The target is a bacterial NIPSNAP family protein.

Target sequence: MVSAQVVEIRSYNLKPGTRDRFHQLFQTEALPLLRRWKVEVVGYGPSLHDRDSYYLMRAFPSLQERERIEDAFYASDEWRQGPREAILACIESYTTVVVRSDEATLRASSPSDLATLTELNQDYLRSVALTARCSTAPRS

Starting minibinder sequence: GHPDRLRLFVNAEFAGNRYELELNAPLVREPAEILVVGFRPLTEEPDTPEHRPMRLIVRIAAVRKFYAILRELLGPEEFERLFRPR

Computed backbone of the complex, before any changes:
């Protein structure tokens, strides 16, 4: 495994009744394309906590490489003229979290365990107490 | 127009542990996205396999909070335009 610096965790909220279709499209069409484009998929599958959630975890050497690779992949004819429309038709919404990779996260957790934790029932996520302040900045 | 980037500073508490986070939302990309750019535990906790998922849960909760804030600030139509899957 190439030394990965970041992991992208994507959580899909799928339209009701579409998860099996999404899963089949992903396994048979999207995943082979991602692998041909050298995207490291570290985990994927239906989430354990409900019927309409699906997770995807991808690893990249850096944020810059993630941007370069995903920009190229999602602009490609193979994606846009292949499974894109069918896959997007299943998606109601999604969130993406990109975090620094650490060996314990990648080694100690199966994709299913991470999906359980990241797609946890809303009670766990709601139990995180947050105080937040938002600001704008023209430059970082 | 909207700003090119928004930042969220978060103090979080989960399972008796406290954290500081900084998140960035660059809005000039399509799709826009949220990045966790700072994460600091404030309480001492064991660095074991059982505790590492708790830190991930905190990051996810913060990102979801930021999505909700962005949806309120931008309105549903602009939010959907900026975050439409590719």
């Amino acid at each position: 495994m190439v030394s990965a610096q970041v992991v992208e965790i994507r959580s899909y909220n799928l339209k009701p009744g579409t998860r099996d279709r999404f899963h089949q499209l992903f396994q048979t069409e999207a995943l082979p394309l991602l692998r041909r484009w050298k995207v490291e998929v570290v985990g994927y599958g239906p989430s354990l906590h409900d019927r309409d959630s699906y997770y995807l975890m991808r690893a990249f050497p850096s944020l810059q490489e993630r941007e370069r690779i995903e920009d190229a992949f999602y602009a490609s004819d193979e994606w846009r003229q292949g499974p894109r429309e069918a896959i997007l038709a299943c998606i109601e919404s999604y969130t993406t979290v990109v975090v620094r990779s650490d060996e314990a996260t990648l080694r100690a957790s199966s994709p299913s365990d991470l999906a359980t934790l990241t797609e946890l029932n809303q009670d766990y996520l709601r139990s995180v107490a947050l105080t937040a302040r938002c600001s704008t900045a023209p430059r970082s | 127009g909207h700003p090119d980037r928004l930042r969220l500073f978060v103090n979080a508490e989960f399972a008796g542990n406290r954290y500081e986070l900084e998140l960035n939302a660059p809005l000039v990309r399509e799709p826009a996205e949220i990045l966790v750019v700072g994460f600091r535990p404030l309480t001492e906790e064991p660095d074991t396999p059982e505790h590492r998922p708790m830190r991930l849960i905190v990051r996810i909760a913060a990102v979801r909070k930021f999505y909700a804030i962005l949806r309120e600030l931008l309105g549903p139509e602009e939010f959907e335009r900026l975050f439409r899957p590719r």

Every structure and effect described here is a computational prediction, not a measurement.

## Step 1: R59→Y and R86→Y

In the starting design, the first baseline, binder R59 rests against target V99, while the terminal R86 forms salt bridges with target E70 and D71. With tyrosine in both places, the binder is predicted to underperform the baseline. No reliable pose emerges, so the loss of charge is only a possible cause.

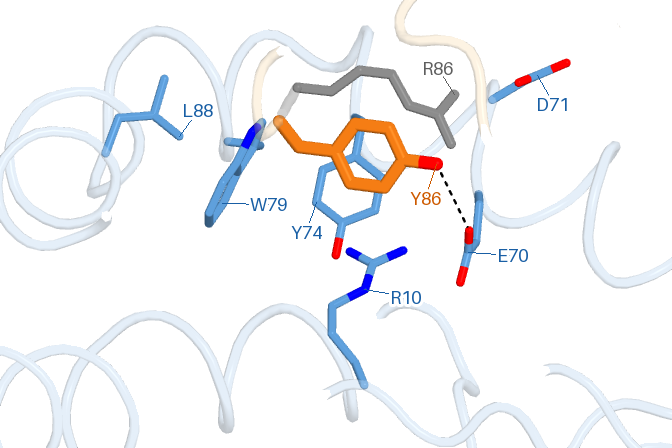
R86→Y near target E70, D71 and Y74, with the old side chain gray, the new one orange and target residues blue. Only one of the repeated predictions is pictured each time, with dashes for its possible hydrogen bonds; only those that persist from model to model count as bonds in the text.

## Step 2: R59→K

This edit keeps the positive charge beside target V99. The R59→K variant, modelled in complex with the target, is seemingly a weaker binder. Its placement is uncertain, but the result suggests that charge alone cannot replace arginine's reach and shape.

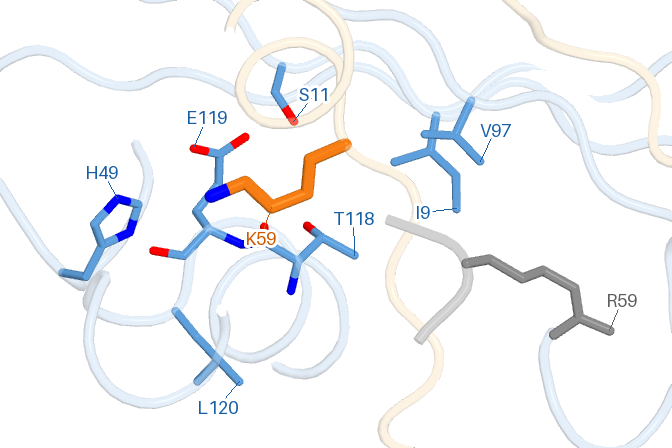
R59→K, overlaid on the baseline pose, near target I9 and V97.

## Step 3: R52→Y and Y67→R

Both edits fall in the binder's first helix, where R52 grazes target A104, and Y67 lies against target T95 and hydrogen-bonds to the T96 backbone. With both applied, predicted binding is reduced. The complex is too uncertain to implicate either edit.

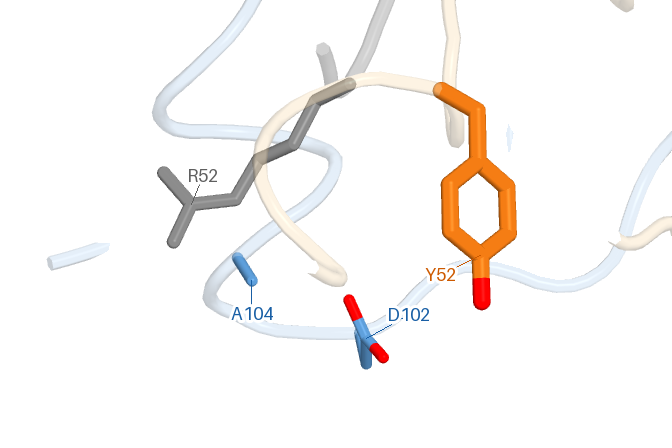
R52→Y near target D102 and A104.

## Step 4: L56→F and V63→A

On the same helix, L56 meets target I9 and V63 meets target V97. Put simply, these edits are expected to make the binder stick less tightly. No dependable pose results, though enlarging one nonpolar side chain and shrinking another may spoil the fit.

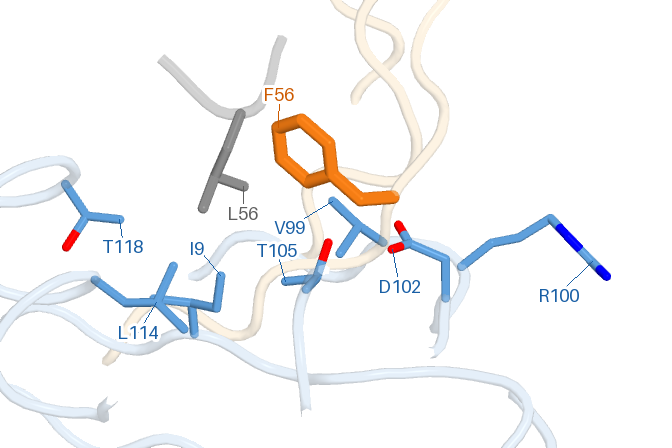
L56→F, overlaid on the baseline pose, near target I9 and V99.

## Step 5: R5→D and L6→H

In the binder's first strand, R5 brushes target T136 and A137, and L6 lies against target C134 and T136. Together the edits weaken computed binding. The model cannot place this variant firmly, leaving charge reversal and lost nonpolar contact both plausible.

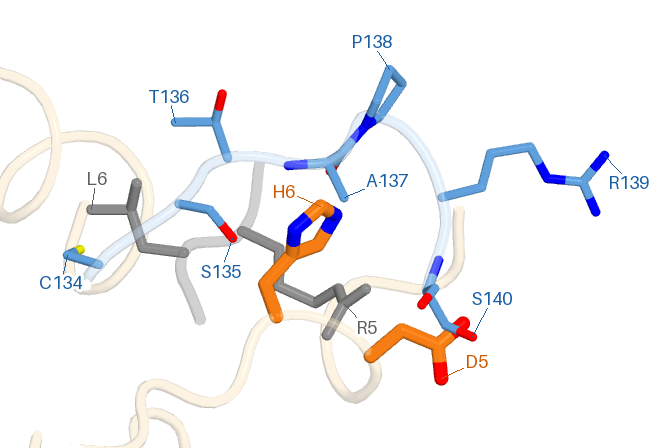
R5→D and L6→H, overlaid on the baseline pose, beside target C134 through S140.

## Step 6: F9→L

Binder F9 pairs its backbone with target R133 and also packs against that residue. With F9→L in place, the binder is predicted to underperform the baseline. The pose is unresolved, but since leucine can make the same backbone bonds, the ring itself may matter.

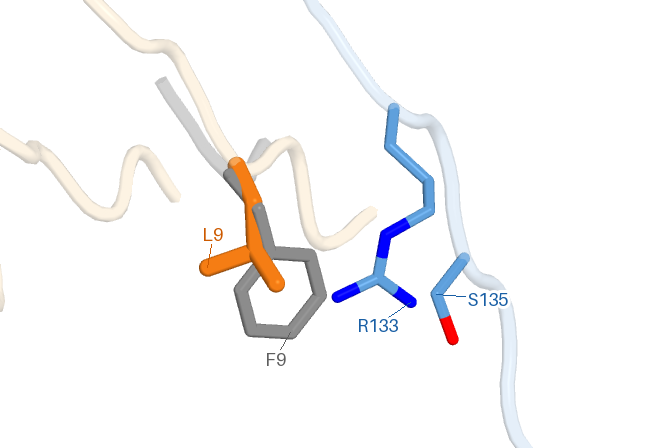
F9→L near target R133 and S135.

## Step 7: P53→L and Y67→Q

In the first helix, binder P53 has no lasting target contact, while Y67 touches target T95 and T96. This variant, modelled with the target, is seemingly a far stronger binder, and it becomes the baseline.

L53 now reaches target T116, Q67 hydrogen-bonds to target T95 and the Y94 backbone, and binder V63 gains contact with T95. Removing proline may steady the helix, and glutamine may suit the polar strand edge, but their contributions cannot be separated.

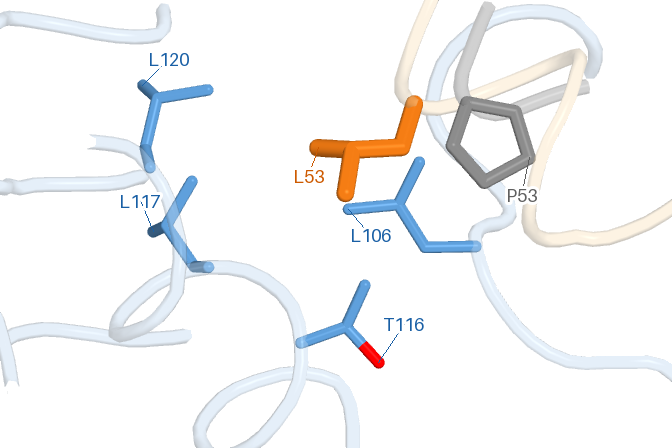
P53→L near target L106, T116, L117 and L120.

## Step 8: A62→S and R86→E

Binder A62, in the first helix, skims target L130, and R86 pairs with target E70 and D71. With both edits applied, predicted binding is sharply reduced. No trustworthy pose is found, although repulsion between glutamate and those acidic residues is a reasonable suspicion.

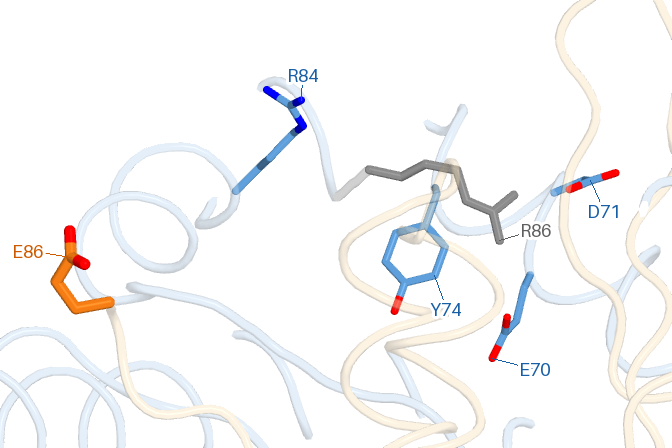
R86→E, overlaid on the baseline pose, near target E70, D71, Y74 and R84.

## Step 9: N11→E and R59→Y

Binder N11 pairs its backbone with target T131. R59, in this baseline, lies across target V97 and V99 and forms a salt bridge with E103. The edits are expected to make the binder stick much less tightly.

E11 keeps the backbone bond and Y59 keeps the packing, but the salt bridge disappears. That loss may contribute, as may the new charge at position 11.

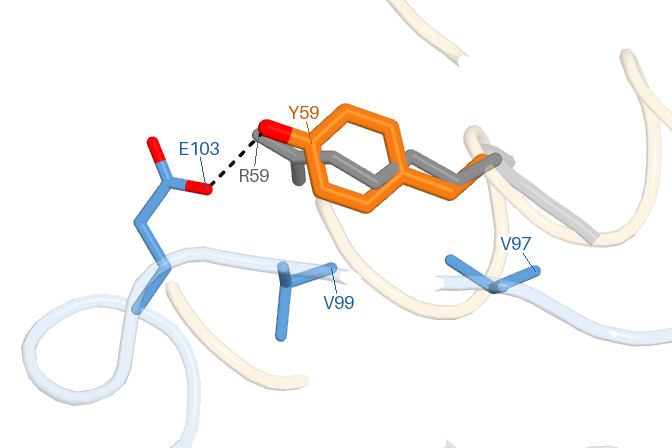
R59→Y near target V97, V99 and E103.

## Step 10: D4→T and R64→F

Binder D4, in the first strand, touches target R139. R64, in the first helix, hydrogen-bonds to target S11 and Q122 and leans on T95 and L125. The two edits greatly weaken computed binding.

T4 has no steady partner, F64 retains only target T95, and binder Q67 and F83 lose hydrogen bonds to target T95 and Y94, respectively. A phenyl ring cannot supply arginine's hydrogen bonds, which probably explains part of the decline.

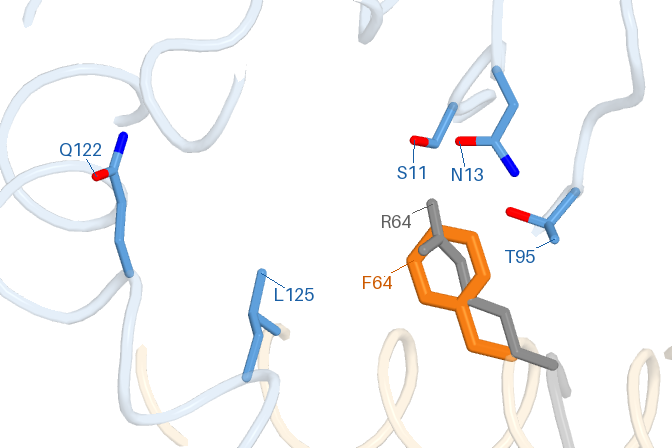
R64→F near target S11, T95, Q122 and L125.

## Step 11: D4→V and R86→L

Nonpolar residues replace binder D4, beside target R139, and R86, beside target E70 and D71. With both in place, the binder is predicted to fall far below the baseline. Its position is unsettled; losing complementary charge at both ends is a plausible reason.

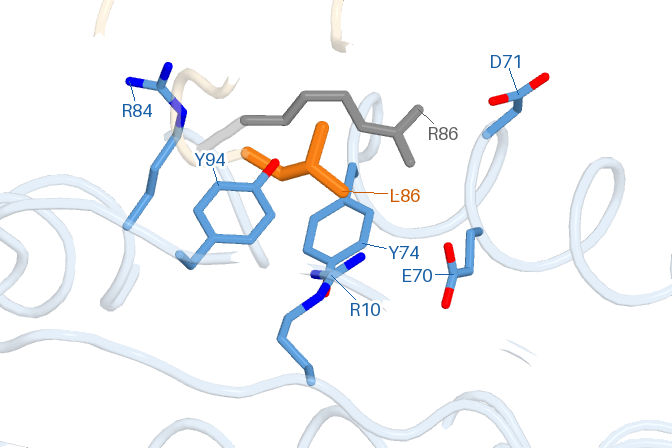
R86→L near target E70, D71 and Y74.

## Step 12: A12→L

Binder A12, in the first strand, only brushes target V128, A129 and L130. The modelled A12→L variant is seemingly a much weaker binder.

L12 meets target V128, and binder I60 and R64 gain contacts, but binder R7 and F9 lose their backbone bonds to target S135 and R133. The added bulk appears to disrupt strand pairing.

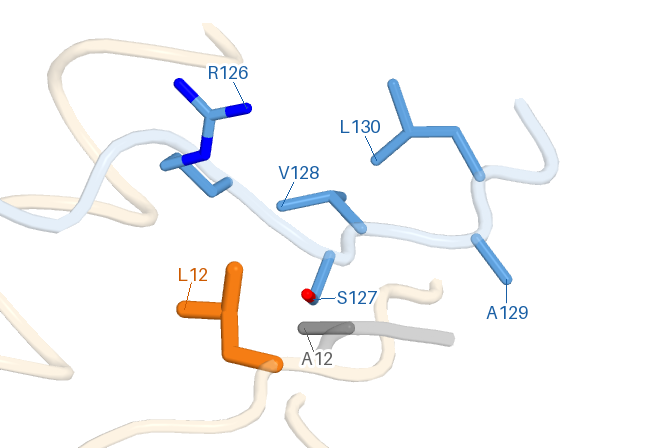
A12→L beside target R126 through L130.

## Step 13: R64→G

This edit removes the binder side chain that reaches target S11, T95, Q122 and L125. With R64→G applied, predicted binding is greatly reduced. G64 holds no steady contact, and binder I57 loses target L125. Taken with step 10, this suggests that arginine's length and polar tip matter, though glycine may also loosen the helix.

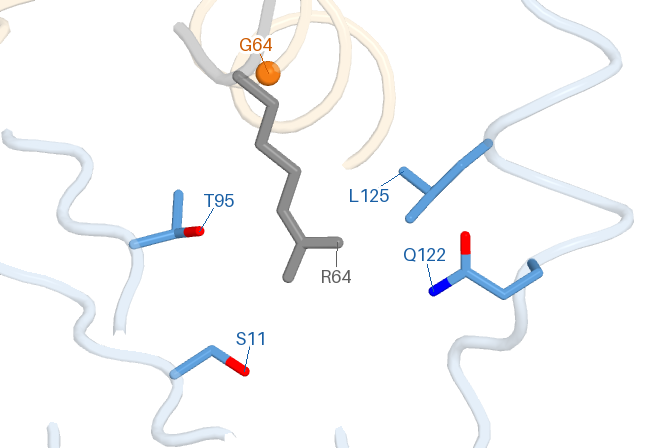
R64→G near target S11, T95, Q122 and L125.

## Step 14: F9→H and R86→E

Binder F9 lies along target R133, and R86 engages target E70, D71 and Y74. These edits are expected to make the binder stick less tightly.

Both positions keep their backbone bonds, but H9 loses the packing against R133, and E86 keeps Y74 without the salt bridges. Side-chain losses therefore seem responsible. Why the drop is milder than in step 8, which shares R86→E, is unclear.

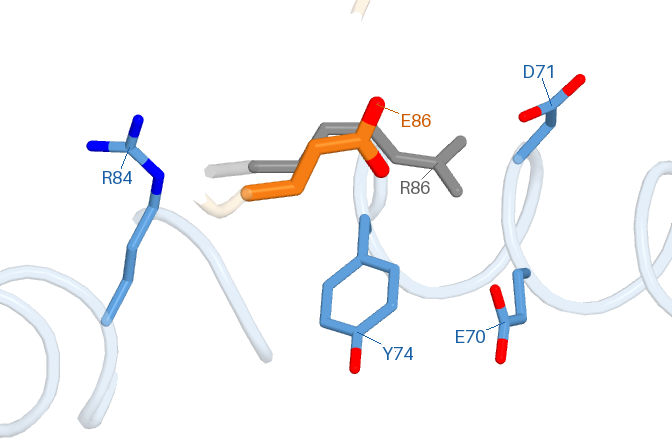
R86→E near target E70, D71, Y74 and R84.

## Step 15: V10→W and R86→V

Binder V10, in the first strand, sits against target L130, while R86 holds the target's acidic pair. The edits markedly weaken computed binding.

V86 touches only target Y74. W10 spreads over target L130 to A132, and binder R7 and F9 form backbone bonds one residue further along, with target T136 and C134. Both the apparent strand slippage and the missing salt bridges may be costly.

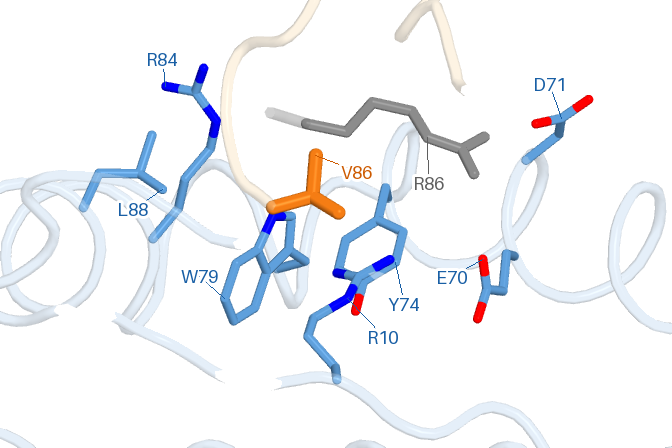
R86→V near target E70, D71, Y74 and W79.

## Step 16: L56→D

Binder L56 nestles among target I9, V99 and L106. With L56→D in place, the binder is predicted to underperform the baseline by a wide margin. D56 makes only glancing contacts, and binder L53 loses target T116. This nonpolar patch probably cannot repay the cost of stripping water from a carboxylate.

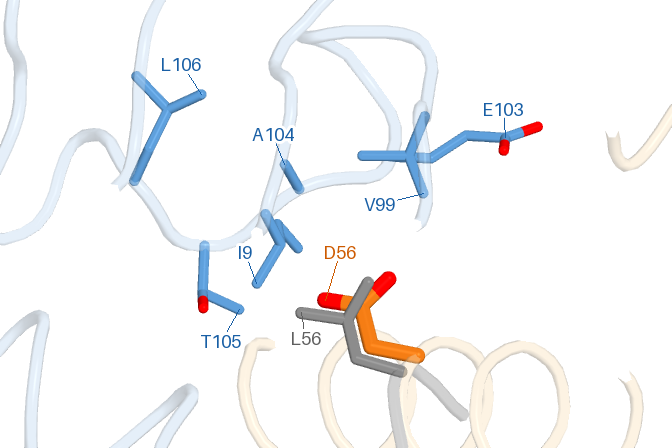
L56→D near target I9, V99 and L106.

## Step 17: P26→D

Binder P26, in the second strand, has no persistent contact with the target. The P26→D variant, modelled in the complex, is seemingly a stronger binder and becomes the baseline.

D26 likewise has no steady partner, although binder L35 now meets target V98. The effect is presumably indirect, perhaps through a less constrained backbone; the contacts do not settle it.

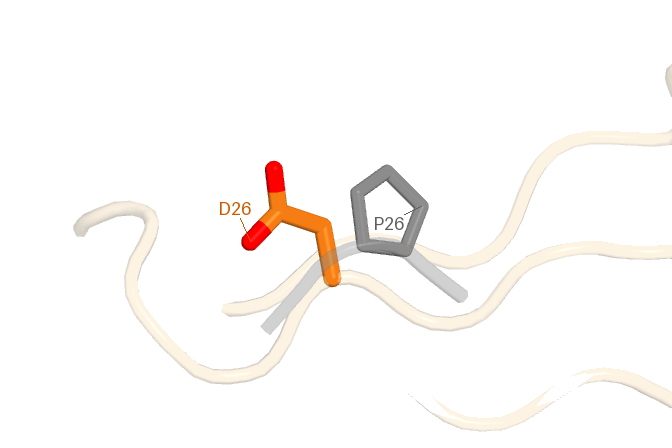
P26→D, with no target residue close enough to be drawn.

## Step 18: L6→A and I60→L

Binder L6 touches target C134, and I60, in the first helix, touches target V97, L120 and L125. With both edits applied, predicted binding is enhanced, and both pass into the baseline.

A6 merely grazes target S135 and T136, while L60 settles against target T95 and V97. Binder K65 loses target A132, but D4 gains a backbone bond to target A137 and contact with P138 and R139. Alanine may let the strand end draw closer, or leucine may suit the helix better.

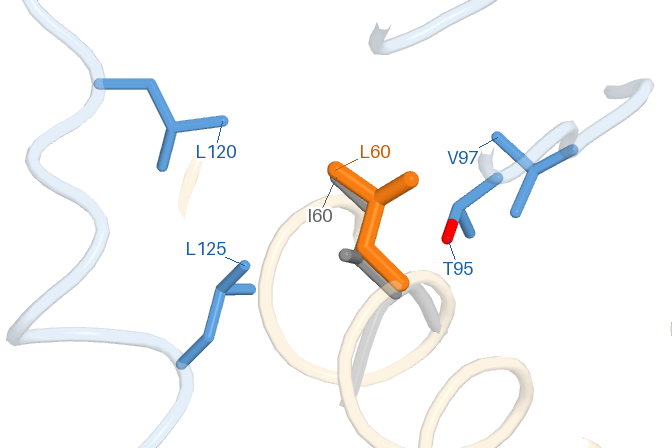
I60→L near target T95, V97, L120 and L125.

## Step 19: D4→E

Binder D4 now engages target A137 through S140, including a salt bridge with R139. Put simply, D4→E is expected to leave the binder sticking about as before, so the baseline stands.

E4 has no steady contact, binder K65 regains target A132, and binder R59 replaces R55 as the partner of target E103. These shifts may compensate, or the contacts of D4 may add little.

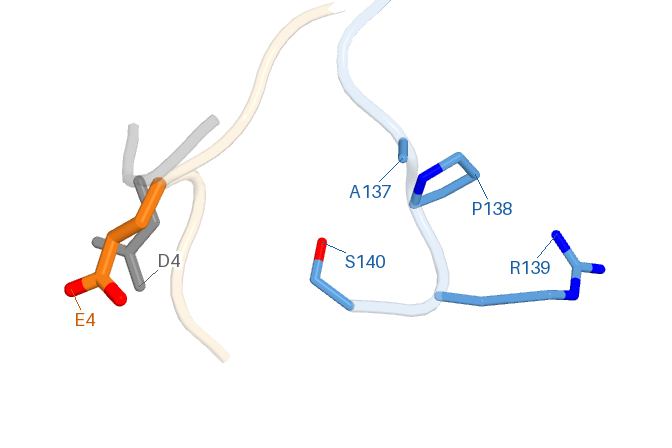
D4→E near target A137, P138, R139 and S140.

## What the target wants from a binder

The best design of the series is that of step 18, carrying L6→A, P26→D, P53→L, I60→L and Y67→Q. It is predicted to bind far better than the start, with a confidently modelled interface.

Final sequence: GHPDRARLFVNAEFAGNRYELELNADLVREPAEILVVGFRPLTEEPDTPEHRLMRLIVRLAAVRKFQAILRELLGPEEFERLFRPR

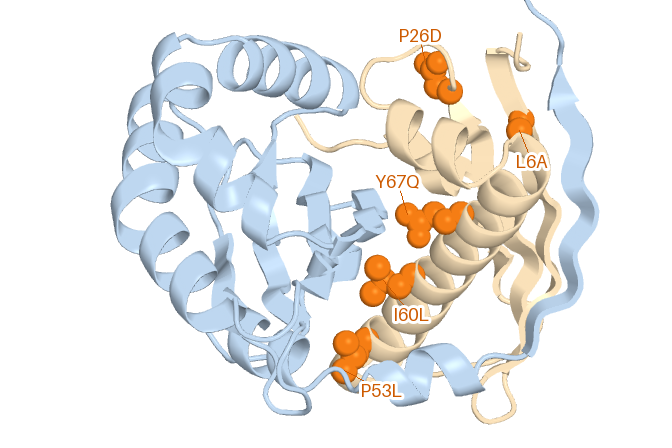
The final complex, with the target pale blue, the binder pale orange and side chains that differ from the start as orange spheres.

The predictions favor a binder strand that pairs backbone to backbone with target A129 through A137, with phenylalanine at position 9 and a small residue at 12. Added bulk at 12, and possibly at 10, is best avoided because it appears to disturb that pairing.

Along the binder's first helix, they favor aliphatic side chains against nonpolar surface, most clearly L56 against target I9, V99 and L106, where aspartate fares badly. Arginine is preferred at 59 and 64, where it can combine packing with polar bonds. Binder L53 with Q67, and A6 with L60, are supported only as pairs. Away from the interface, aspartate is favored over proline at 26.

At the binder's end, the predictions favor R86 facing target E70 and D71. Every variant with an aromatic, aliphatic or acidic residue there ranks lower, although each also carries a second edit.